The target is a bacterial PadR family transcriptional regulator: MKIENTKAQMRKGVLEYCILSILKEEDAYVAEILEKLKDAKLLVVEGTIYPLLTRLKNAGLLGYRWEESTSGPPRKYYGLTETGRIFLTELSGTWEDLKNAVNIVTTPKTKKS

The starting binder is an antibody Fv: VH: QVQLVQSGAEVKKPGSSVKVSCKASGGSFRKSIYSWVRQAPGQGLEWMGWIILLLGRTNYAQKFQGRVIITADESSNTAYMELNSLKSEDTAVYYCAKRKLPTTLYENLDENIQREIWGQGTMVTVSS VL: DIVLTQTPLSLPVSLGDQASISCRSSQSINESDGDNFLHWYLQKPGQSPKLLIYKISNRVSGVPDRFSGSGSGTDFTLKISRVEAEDLGVYFCSQVDALPRLTFGAGTKLELK

In silico complex, binder last:
């Protein structure tokens, strides 16, 4: 088992949560979503963002609209739907529970006497 | 016109269970939130929980956790609320309510909120 | 859990009076976050509750403009400028959180003197 494959598996489970969380704060273009992920050191293969956005859109959790640009062609401007906001709220609770569970299991008990 | 039609009144003994149905005519059954609210005689409204089929999720008020089960049958466009271990204080009118959930940015949230509809209510009487 | 306190619980009026109903929440409700909403319902005798005002101040289509909602933070008010016979019944404020879970006030019965 190669470490790179394990790292990719670990990140895959949280990227959708991160995308939804970014869009909760404000609507965004894809470039802005990618920039926020890069700034957080979540540099995953750049070519995977569109399949994730498509899956989330097809699930009804986010959508986009075309926004006209004064300096180029129209761009997709993504945002959360109400359904996405509800899903994210529950997912945030699940993430906190998972963080706590993993911390309990992976933190060695200190020997005391 | 979209309507919610609930099952008829029921008289139950303490310790038994009741299952109230709420049939939706027309509209989007899967892309909606279905809520259950009860009202004891002469009392206010009390939220019990909801189901969102699109997300495959339910949410229950803490007071009813462990006694209430909310389900839905997409093939019959019917939502259900089952309340177990009935007590006399469960005597109430039970309402279902529905509104659509936006799944795109082009859907008007305010319009969906305004189109909230309620069933006629189901009287459940718990007495020995 | 949020608590909604309505005052008064009973409001006797004459037709043509102005009526004012208060709803105070135990926690601040900030609708600009998109996560929490304050609504008003009217339940006429023998009927199901009906949404009257949504998101603090927006009238449902068909609700007369003699109804107005206002407020912010923890203090919210429903006003009826000139009470008509069809306005009699019980008024409930309601809060919806991000999950979304519902909370109702105890209700205010608007009735004739």
């Amino acid at each position: 088992m190669k470490i790179e494959n394990t790292k990719a598996q670990m990140r895959k489970g949280v990227l959708e949560y991160c995308i939804l969380s970014i869009l909760k704060e404000e609507d965004a273009y894809v470039a802005e979503i990618l920039e926020k992920l890069k700034d957080a050191k979540l540099l995953v293969v750049e070519g995977t963002i569109y399949p994730l956005l498509t899956r989330l859109k097809n699930a009804g959790l986010l959508g986009y609209r075309w926004e006209e640009s004064t300096s180029g062609p129209p761009r997709k401007y993504y945002g959360l739907t109400e359904t996405g906001r509800i899903f994210l709220t529950e997912l945030s609770g699940t993430w906190e529970d998972l963080k706590n569970a993993v911390n309990i299991v992976t933190t060695p008990k200190t020997k005391k006497s | 016109q979209v309507q919610l039609v609930q099952s008829g009144a029921e008289v139950k003994k303490p310790g038994s269970s009741v299952k109230v149905s709420c049939k939706a005519s027309g509209g989007s059954f899967r892309k909606s939130i279905y809520s259950w609210v009860r009202q004891a005689p002469g009392q206010g409204l009390e939220w019990m929980g909801w189901i969102i089929l699109l997300l495959g999720r339910t949410n229950y008020a803490q007071k009813f956790q462990g006694r209430v089960i909310i389900t839905a049958d997409e093939s019959s466009n019917t939502a259900y609320m089952e309340l177990n271990s009935l007590k006399s204080e469960d005597t109430a009118v039970y309402y279902c309510a529905k509104r659509k959930l936006p799944t795109t940015l082009y859907e008007n949230l305010d319009e969906n909120i305004q189109r909230e509809i309620w069933g006629q209510g189901t009287m459940v009487t718990v007495s020995s | 859990d949020i608590v909604l306190t309505q005052t008064p619980l009973s409001l006797p009026v004459s037709l043509g009076d102005q009526a004012s109903i208060s709803c105070r929440s135990s926690q601040s409700i900030n609708e600009s976050d998109g996560d929490n909403f304050l609504h008003w319902y009217l339940q006429k005798p023998g009927q199901s509750p009906k949404l009257l005002i949504y998101k603090i101040s927006n009238r449902v289509s068909g609700v007369p403009d003699r109804f107005s909602g206002s407020g912010s933070g923890t203090d919210f008010t429903l006003k009826i400028s000139r009470v008509e016979a069809e306005d009699l019944g019980v008024y409930f404020c309601s809060q919806v959180d991000a999950l979304p879970r519902l909370t109702f006030g105890a209700g205010t019965k608007l009735e004739l003197k």

The site centers on a target helix carrying E82, T83, I86, F87, T89 and E90, plus the neighboring strands and loops. Binder residues are labeled heavy or light and numbered sequentially along each chain, not by an antibody scheme.

In CDR-H2, heavy I52 rests on target I86, heavy L55 covers target T83 and F87, and heavy R57 forms a salt bridge with target E90. In CDR-H3, heavy R99 pairs with target E82, the heavy P102 backbone hydrogen-bonds to target T83, and heavy L105 lies across the strands. CDR-L3 meets target I86 and T89, while light D35 in CDR-L1 pairs with target K24. All structures and binding outcomes here are computational estimates, and none has been measured.

The first step is heavy I52V + heavy L101R, and its predicted effect is to weaken binding greatly. Beforehand, heavy I52 leans on target I86, and heavy L101 in CDR-H3 just grazes target E82, T83 and I86. The variant cannot be placed reliably, so there are no new contacts to explain the loss. The starting sequence remains the working design.

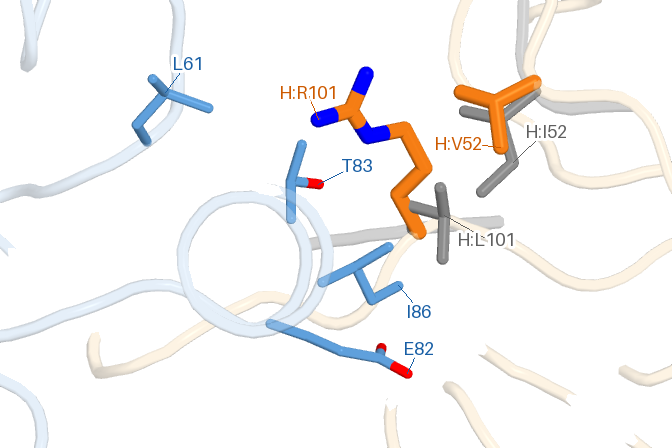
Heavy L101R + heavy I52V laid onto the earlier pose near target L61, E82, T83 and I86, with old side chains gray, new ones orange and target residues blue. Only one of the repeated predictions is pictured each time, with dashes for its possible hydrogen bonds; the description keeps to bonds found in a majority of the models.

The heavy R57L + light P100L variant is built from the working design and is predicted to be the stronger binder. Heavy L57 gives up the salt bridge but still lies against target E90, so that charge pair appears dispensable. Light L100 keeps the contact with target I86, and heavy L105 gains one with target T81. Better nonpolar fit is a plausible reason, though neither mutation can be credited alone. Both enter the working design.

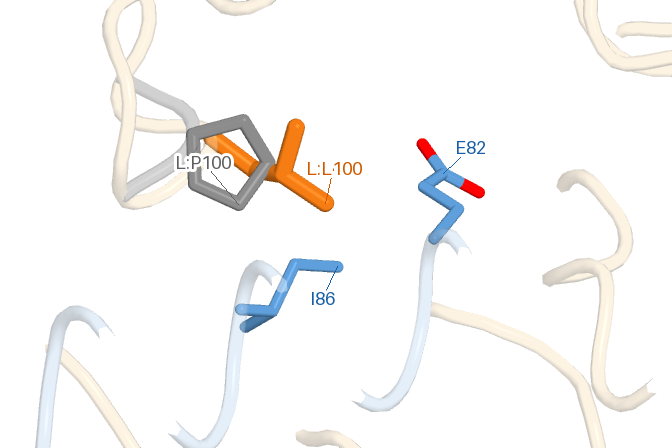
Light P100L beside target E82 and I86.

With heavy L101G + light L99Y, the Fv is expected to bind far less tightly than the working design. Light L99 had been resting on target T89, and heavy L101 skimming the helix, but the variant has no trustworthy pose to compare. Glycine may loosen CDR-H3, or tyrosine may crowd CDR-L3. Neither is kept.

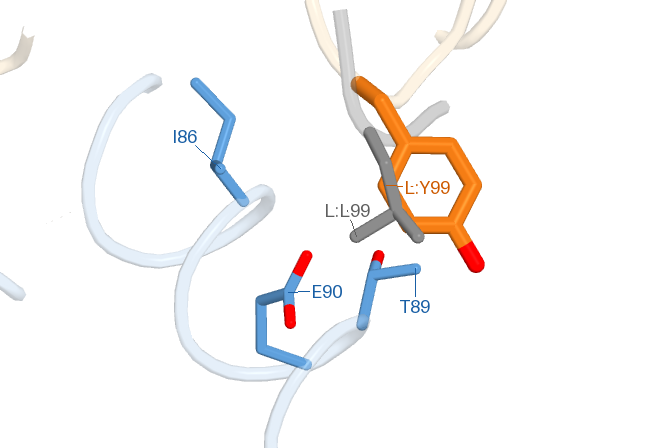
Light L99Y beside target I86, T89 and E90.

For heavy L55Y + heavy P102H, computed affinity holds about steady. Heavy Y55 still covers target T83 and F87, reaches target L61, and hydrogen-bonds to target T83 and the A59 backbone. Heavy H102 adds hydrogen bonds with target E82 and touches target T81, which heavy L105 lets go. The new bonds may only repay the cost of taking polar groups out of water. The working design is unchanged.

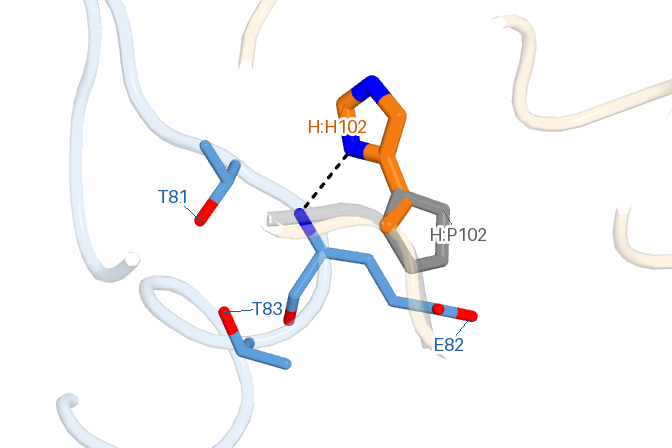
Heavy P102H beside target T81, E82 and T83.

What heavy L101M + heavy T104Y does to predicted binding is weaken it. The methionine settles against target T83, while the tyrosine, like the threonine before it, hardly reaches target T81. Heavy Y106 gains hydrogen bonds to target D27 and R65, but heavy R99 loses its salt bridge to target E82 and heavy L105 leaves target T81. This suggests an unfavorable shift of CDR-H3, and the pair is dropped.

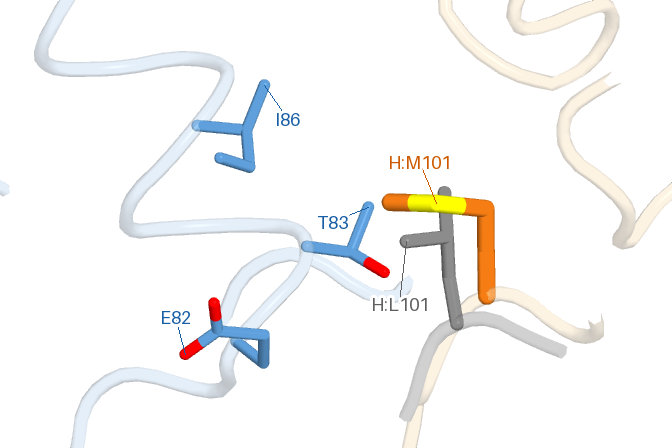
Heavy L101M beside target E82, T83 and I86.

Built from the working design, heavy L55I + heavy P102A is modelled as the stronger binder. Heavy I55 covers target T83 and F87 just as leucine did. Heavy A102 loses proline's packing against target E82 but gains a backbone hydrogen bond to it, and keeps its bonds to target T83. Unlike proline, alanine has a backbone NH to donate, which may suit this end of the helix. Heavy L101 also closes onto target I86. Both mutations carry forward.

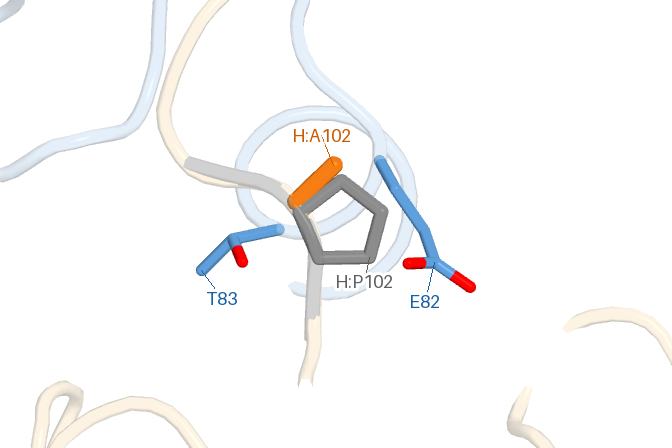
Heavy P102A beside target E82 and T83.

The next step, heavy I55L + heavy L101I, is predicted to bind about as tightly as the working design. Either isomer at heavy 55 contacts target T83 and F87. At heavy 101, isoleucine trades target I86 for E82 and T83, apparently an even exchange. Neither mutation is adopted here.

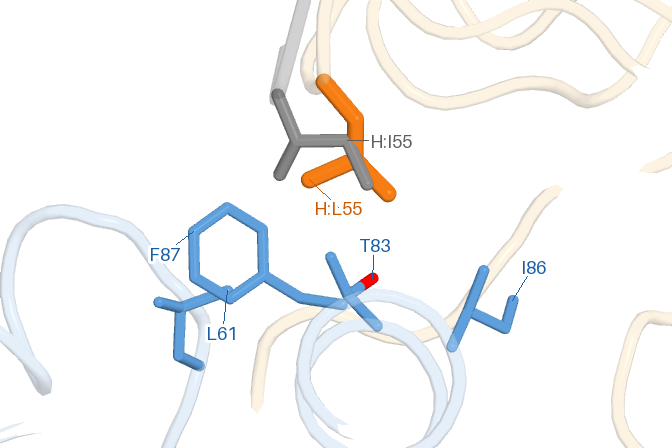
Heavy I55L beside target L61, T83, I86 and F87.

For heavy L101I + light L99R, modelled affinity stays roughly level. Heavy I101 again moves from target I86 to E82 and T83, and light R99 lies on target T89 as leucine did. Elsewhere, heavy I52 loses target I86 and heavy L109 loses target E82, with no evident net cost. The working design stands.

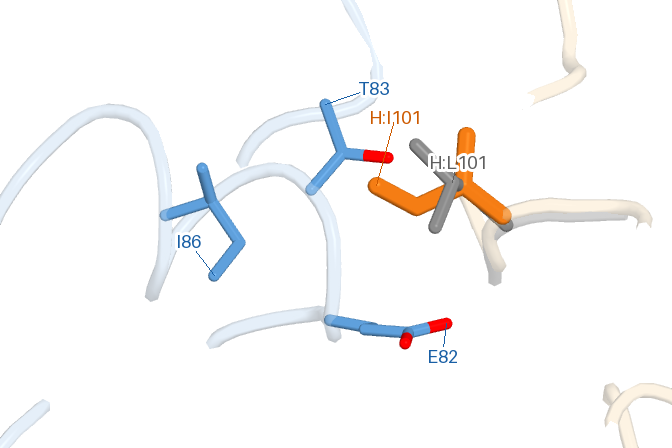
Heavy L101I beside target E82, T83 and I86.

The predicted effect of heavy L101R + light L100R is to weaken binding sharply. Heavy R101 leaves target I86 to lie against E82 and hydrogen-bond to T83. Light R100 keeps target I86 and adds a salt bridge to target E82. These contacts look favorable and do not explain the result. One possibility is that burying more positive charge near heavy R99 is too costly. The pair is discarded.

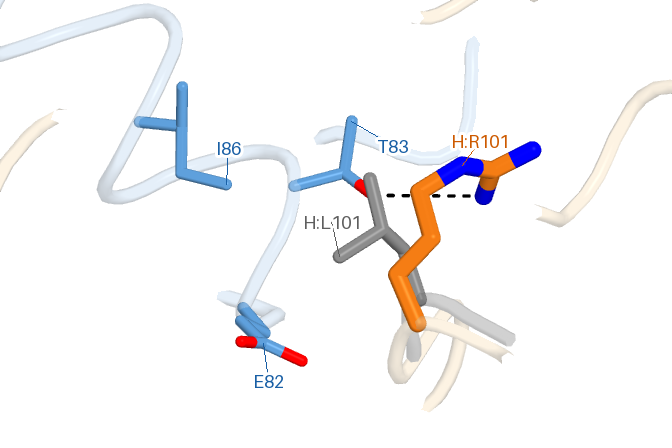
Heavy L101R beside target E82, T83 and I86.

The heavy L101Y + light D35G variant, made from the same working design, is computed to be much the weaker binder. Heavy Y101 contacts target T83 instead of I86, and light G35 loses the aspartate's glancing contact with target R85. Heavy T103 also comes away from target G60, and heavy L109 from target E82, so the large ring may be displacing CDR-H3. Both mutations are left behind.

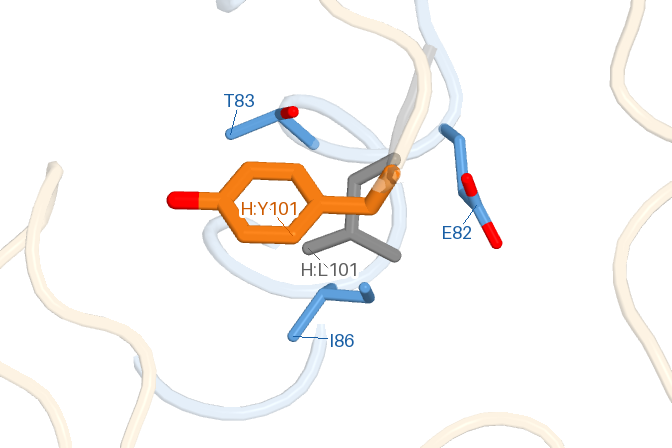
Heavy L101Y beside target E82, T83 and I86.

With heavy I52L + heavy N59G, the Fv is expected to bind about as tightly as the working design. Leucine takes over isoleucine's contact with target I86, and heavy 59 in CDR-H2 has no lasting target contact as either residue. Little changes at the interface, and the working design stays as it is.

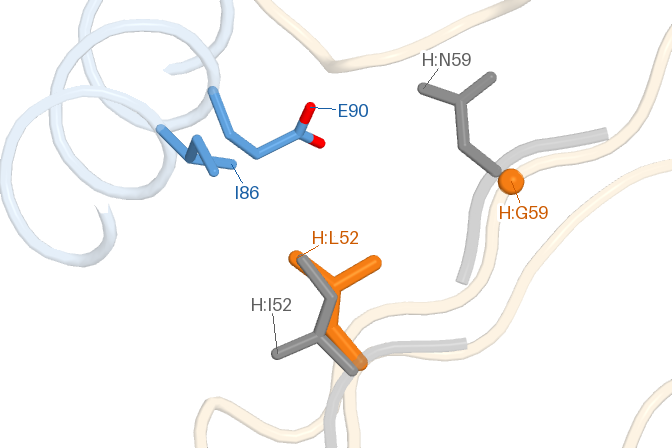
Heavy I52L + heavy N59G with target I86 and E90.

For heavy I52F + heavy L101I, predicted affinity improves. Heavy 52 switches from target I86 to T83, which heavy I55 gives up. Heavy I101 now spans target E82, T83 and I86, where leucine rested only on I86. Since heavy L101I gave no gain with its earlier partners, the benefit may come from the phenylalanine or from how the two fit together. Both join the working design.

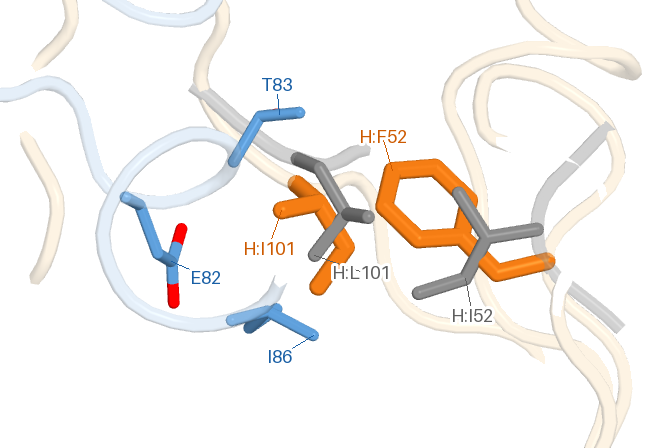
Heavy L101I + heavy I52F beside target E82, T83 and I86.

What heavy L54H + light L99R does to computed binding is leave it about as is. Heavy 54 in CDR-H2 goes from brushing target T83 to hydrogen-bonding with the target A59 backbone. Light R99 keeps target T89 and replaces packing against target E90 with a salt bridge, while heavy Y106 loses target R65. The added polar contacts bring no net gain, and the pair is not kept.

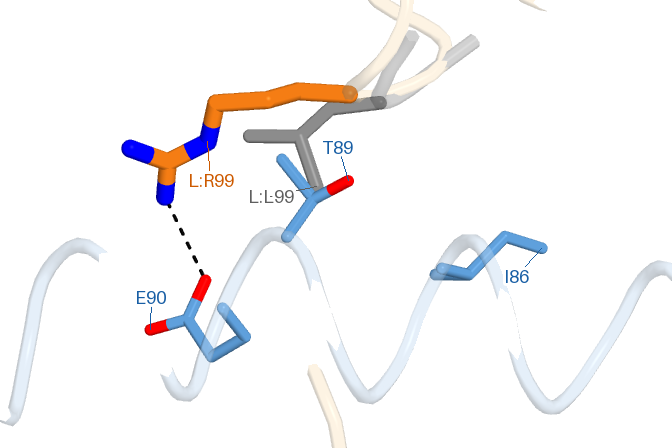
Light L99R beside target I86, T89 and E90.

Made from the working design, heavy L57F + heavy I101E is predicted to be by far the weaker binder. Heavy F57 sits against target E90 much as leucine did. Heavy E101 keeps target I86 but puts a negative charge near target E82, which loses both its salt bridge with heavy R99 and its hydrogen bond with the heavy A102 backbone. Repulsion is the likely cause, although the glutamate is not tested alone. Neither mutation is retained.

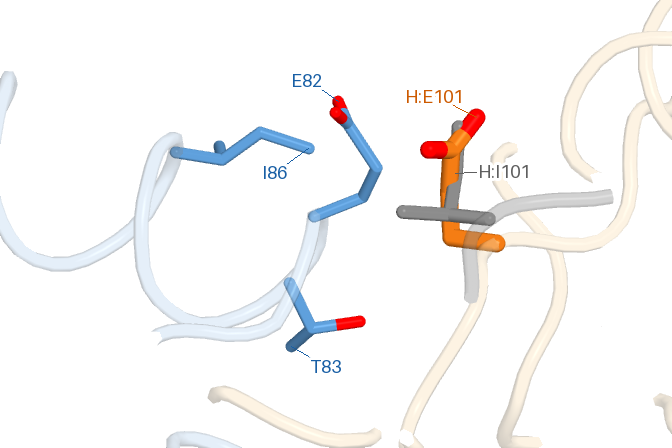
Heavy I101E beside target E82, T83 and I86.

With light A98V + light L100P, the Fv is modelled to bind about as tightly as the working design. Light 98 only skims the target helix as either residue, and proline at light 100 contacts target I86 as leucine does. Heavy Y106 slips off target R65 and light L99 off target E90, without a clear penalty. The working design is unchanged.

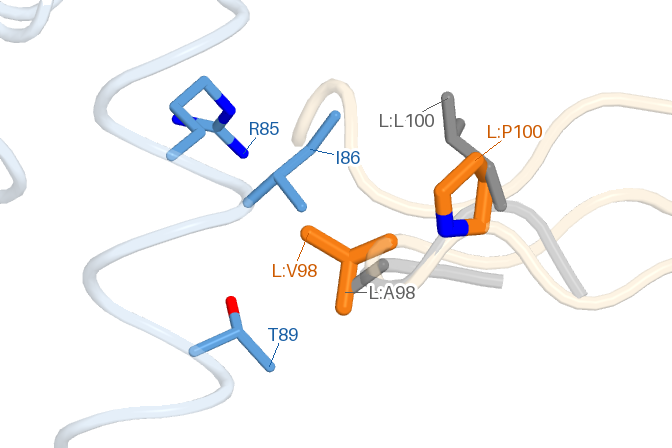
Light A98V + light L100P beside target R85, I86 and T89.

The best design overall carries heavy I52F + L55I + R57L + L101I + P102A with light P100L. Its interface is confidently modelled, and it is predicted to bind far better than the start: VH: QVQLVQSGAEVKKPGSSVKVSCKASGGSFRKSIYSWVRQAPGQGLEWMGWIFLLIGLTNYAQKFQGRVIITADESSNTAYMELNSLKSEDTAVYYCAKRKIATTLYENLDENIQREIWGQGTMVTVSS VL: DIVLTQTPLSLPVSLGDQASISCRSSQSINESDGDNFLHWYLQKPGQSPKLLIYKISNRVSGVPDRFSGSGSGTDFTLKISRVEAEDLGVYFCSQVDALLRLTFGAGTKLELK

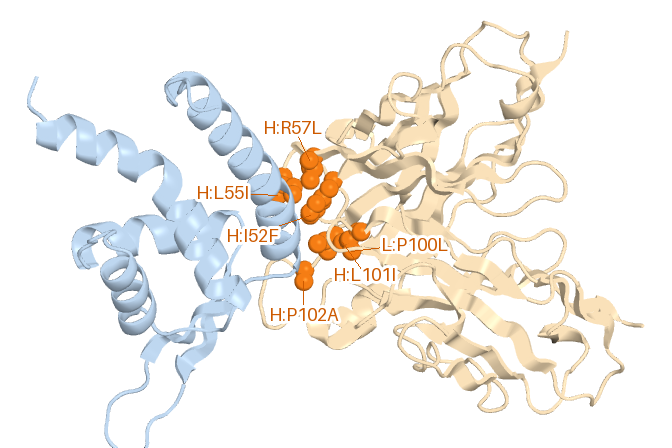
The whole final complex, with the target pale blue, the binder pale orange and side chains that differ from the start as orange spheres.

The predictions favor a mostly nonpolar cover over the target helix. Heavy F52 sits on target T83, heavy I55 on target F87, heavy L57 on target E90 and light L100 on target I86, while heavy I101 spans target E82, T83 and I86. The polar anchor is heavy R99 paired with target E82, supported by backbone hydrogen bonds from a small residue at heavy 102. Heavy L105 and Y106 extend the interface onto the strands, and light D35 pairs with target R85. There appears to be room for leucine at heavy 55, arginine at light 99 and proline at light 100.

At heavy 101, the predictions favor a medium, branched aliphatic side chain, either isoleucine or leucine. Every variant with a charge, glycine, methionine or tyrosine there is predicted to bind more weakly, although each also carries a second mutation. The predictions also argue against disturbing the salt bridge to target E82, and against assuming that an extra hydrogen bond or charge pair will tighten binding.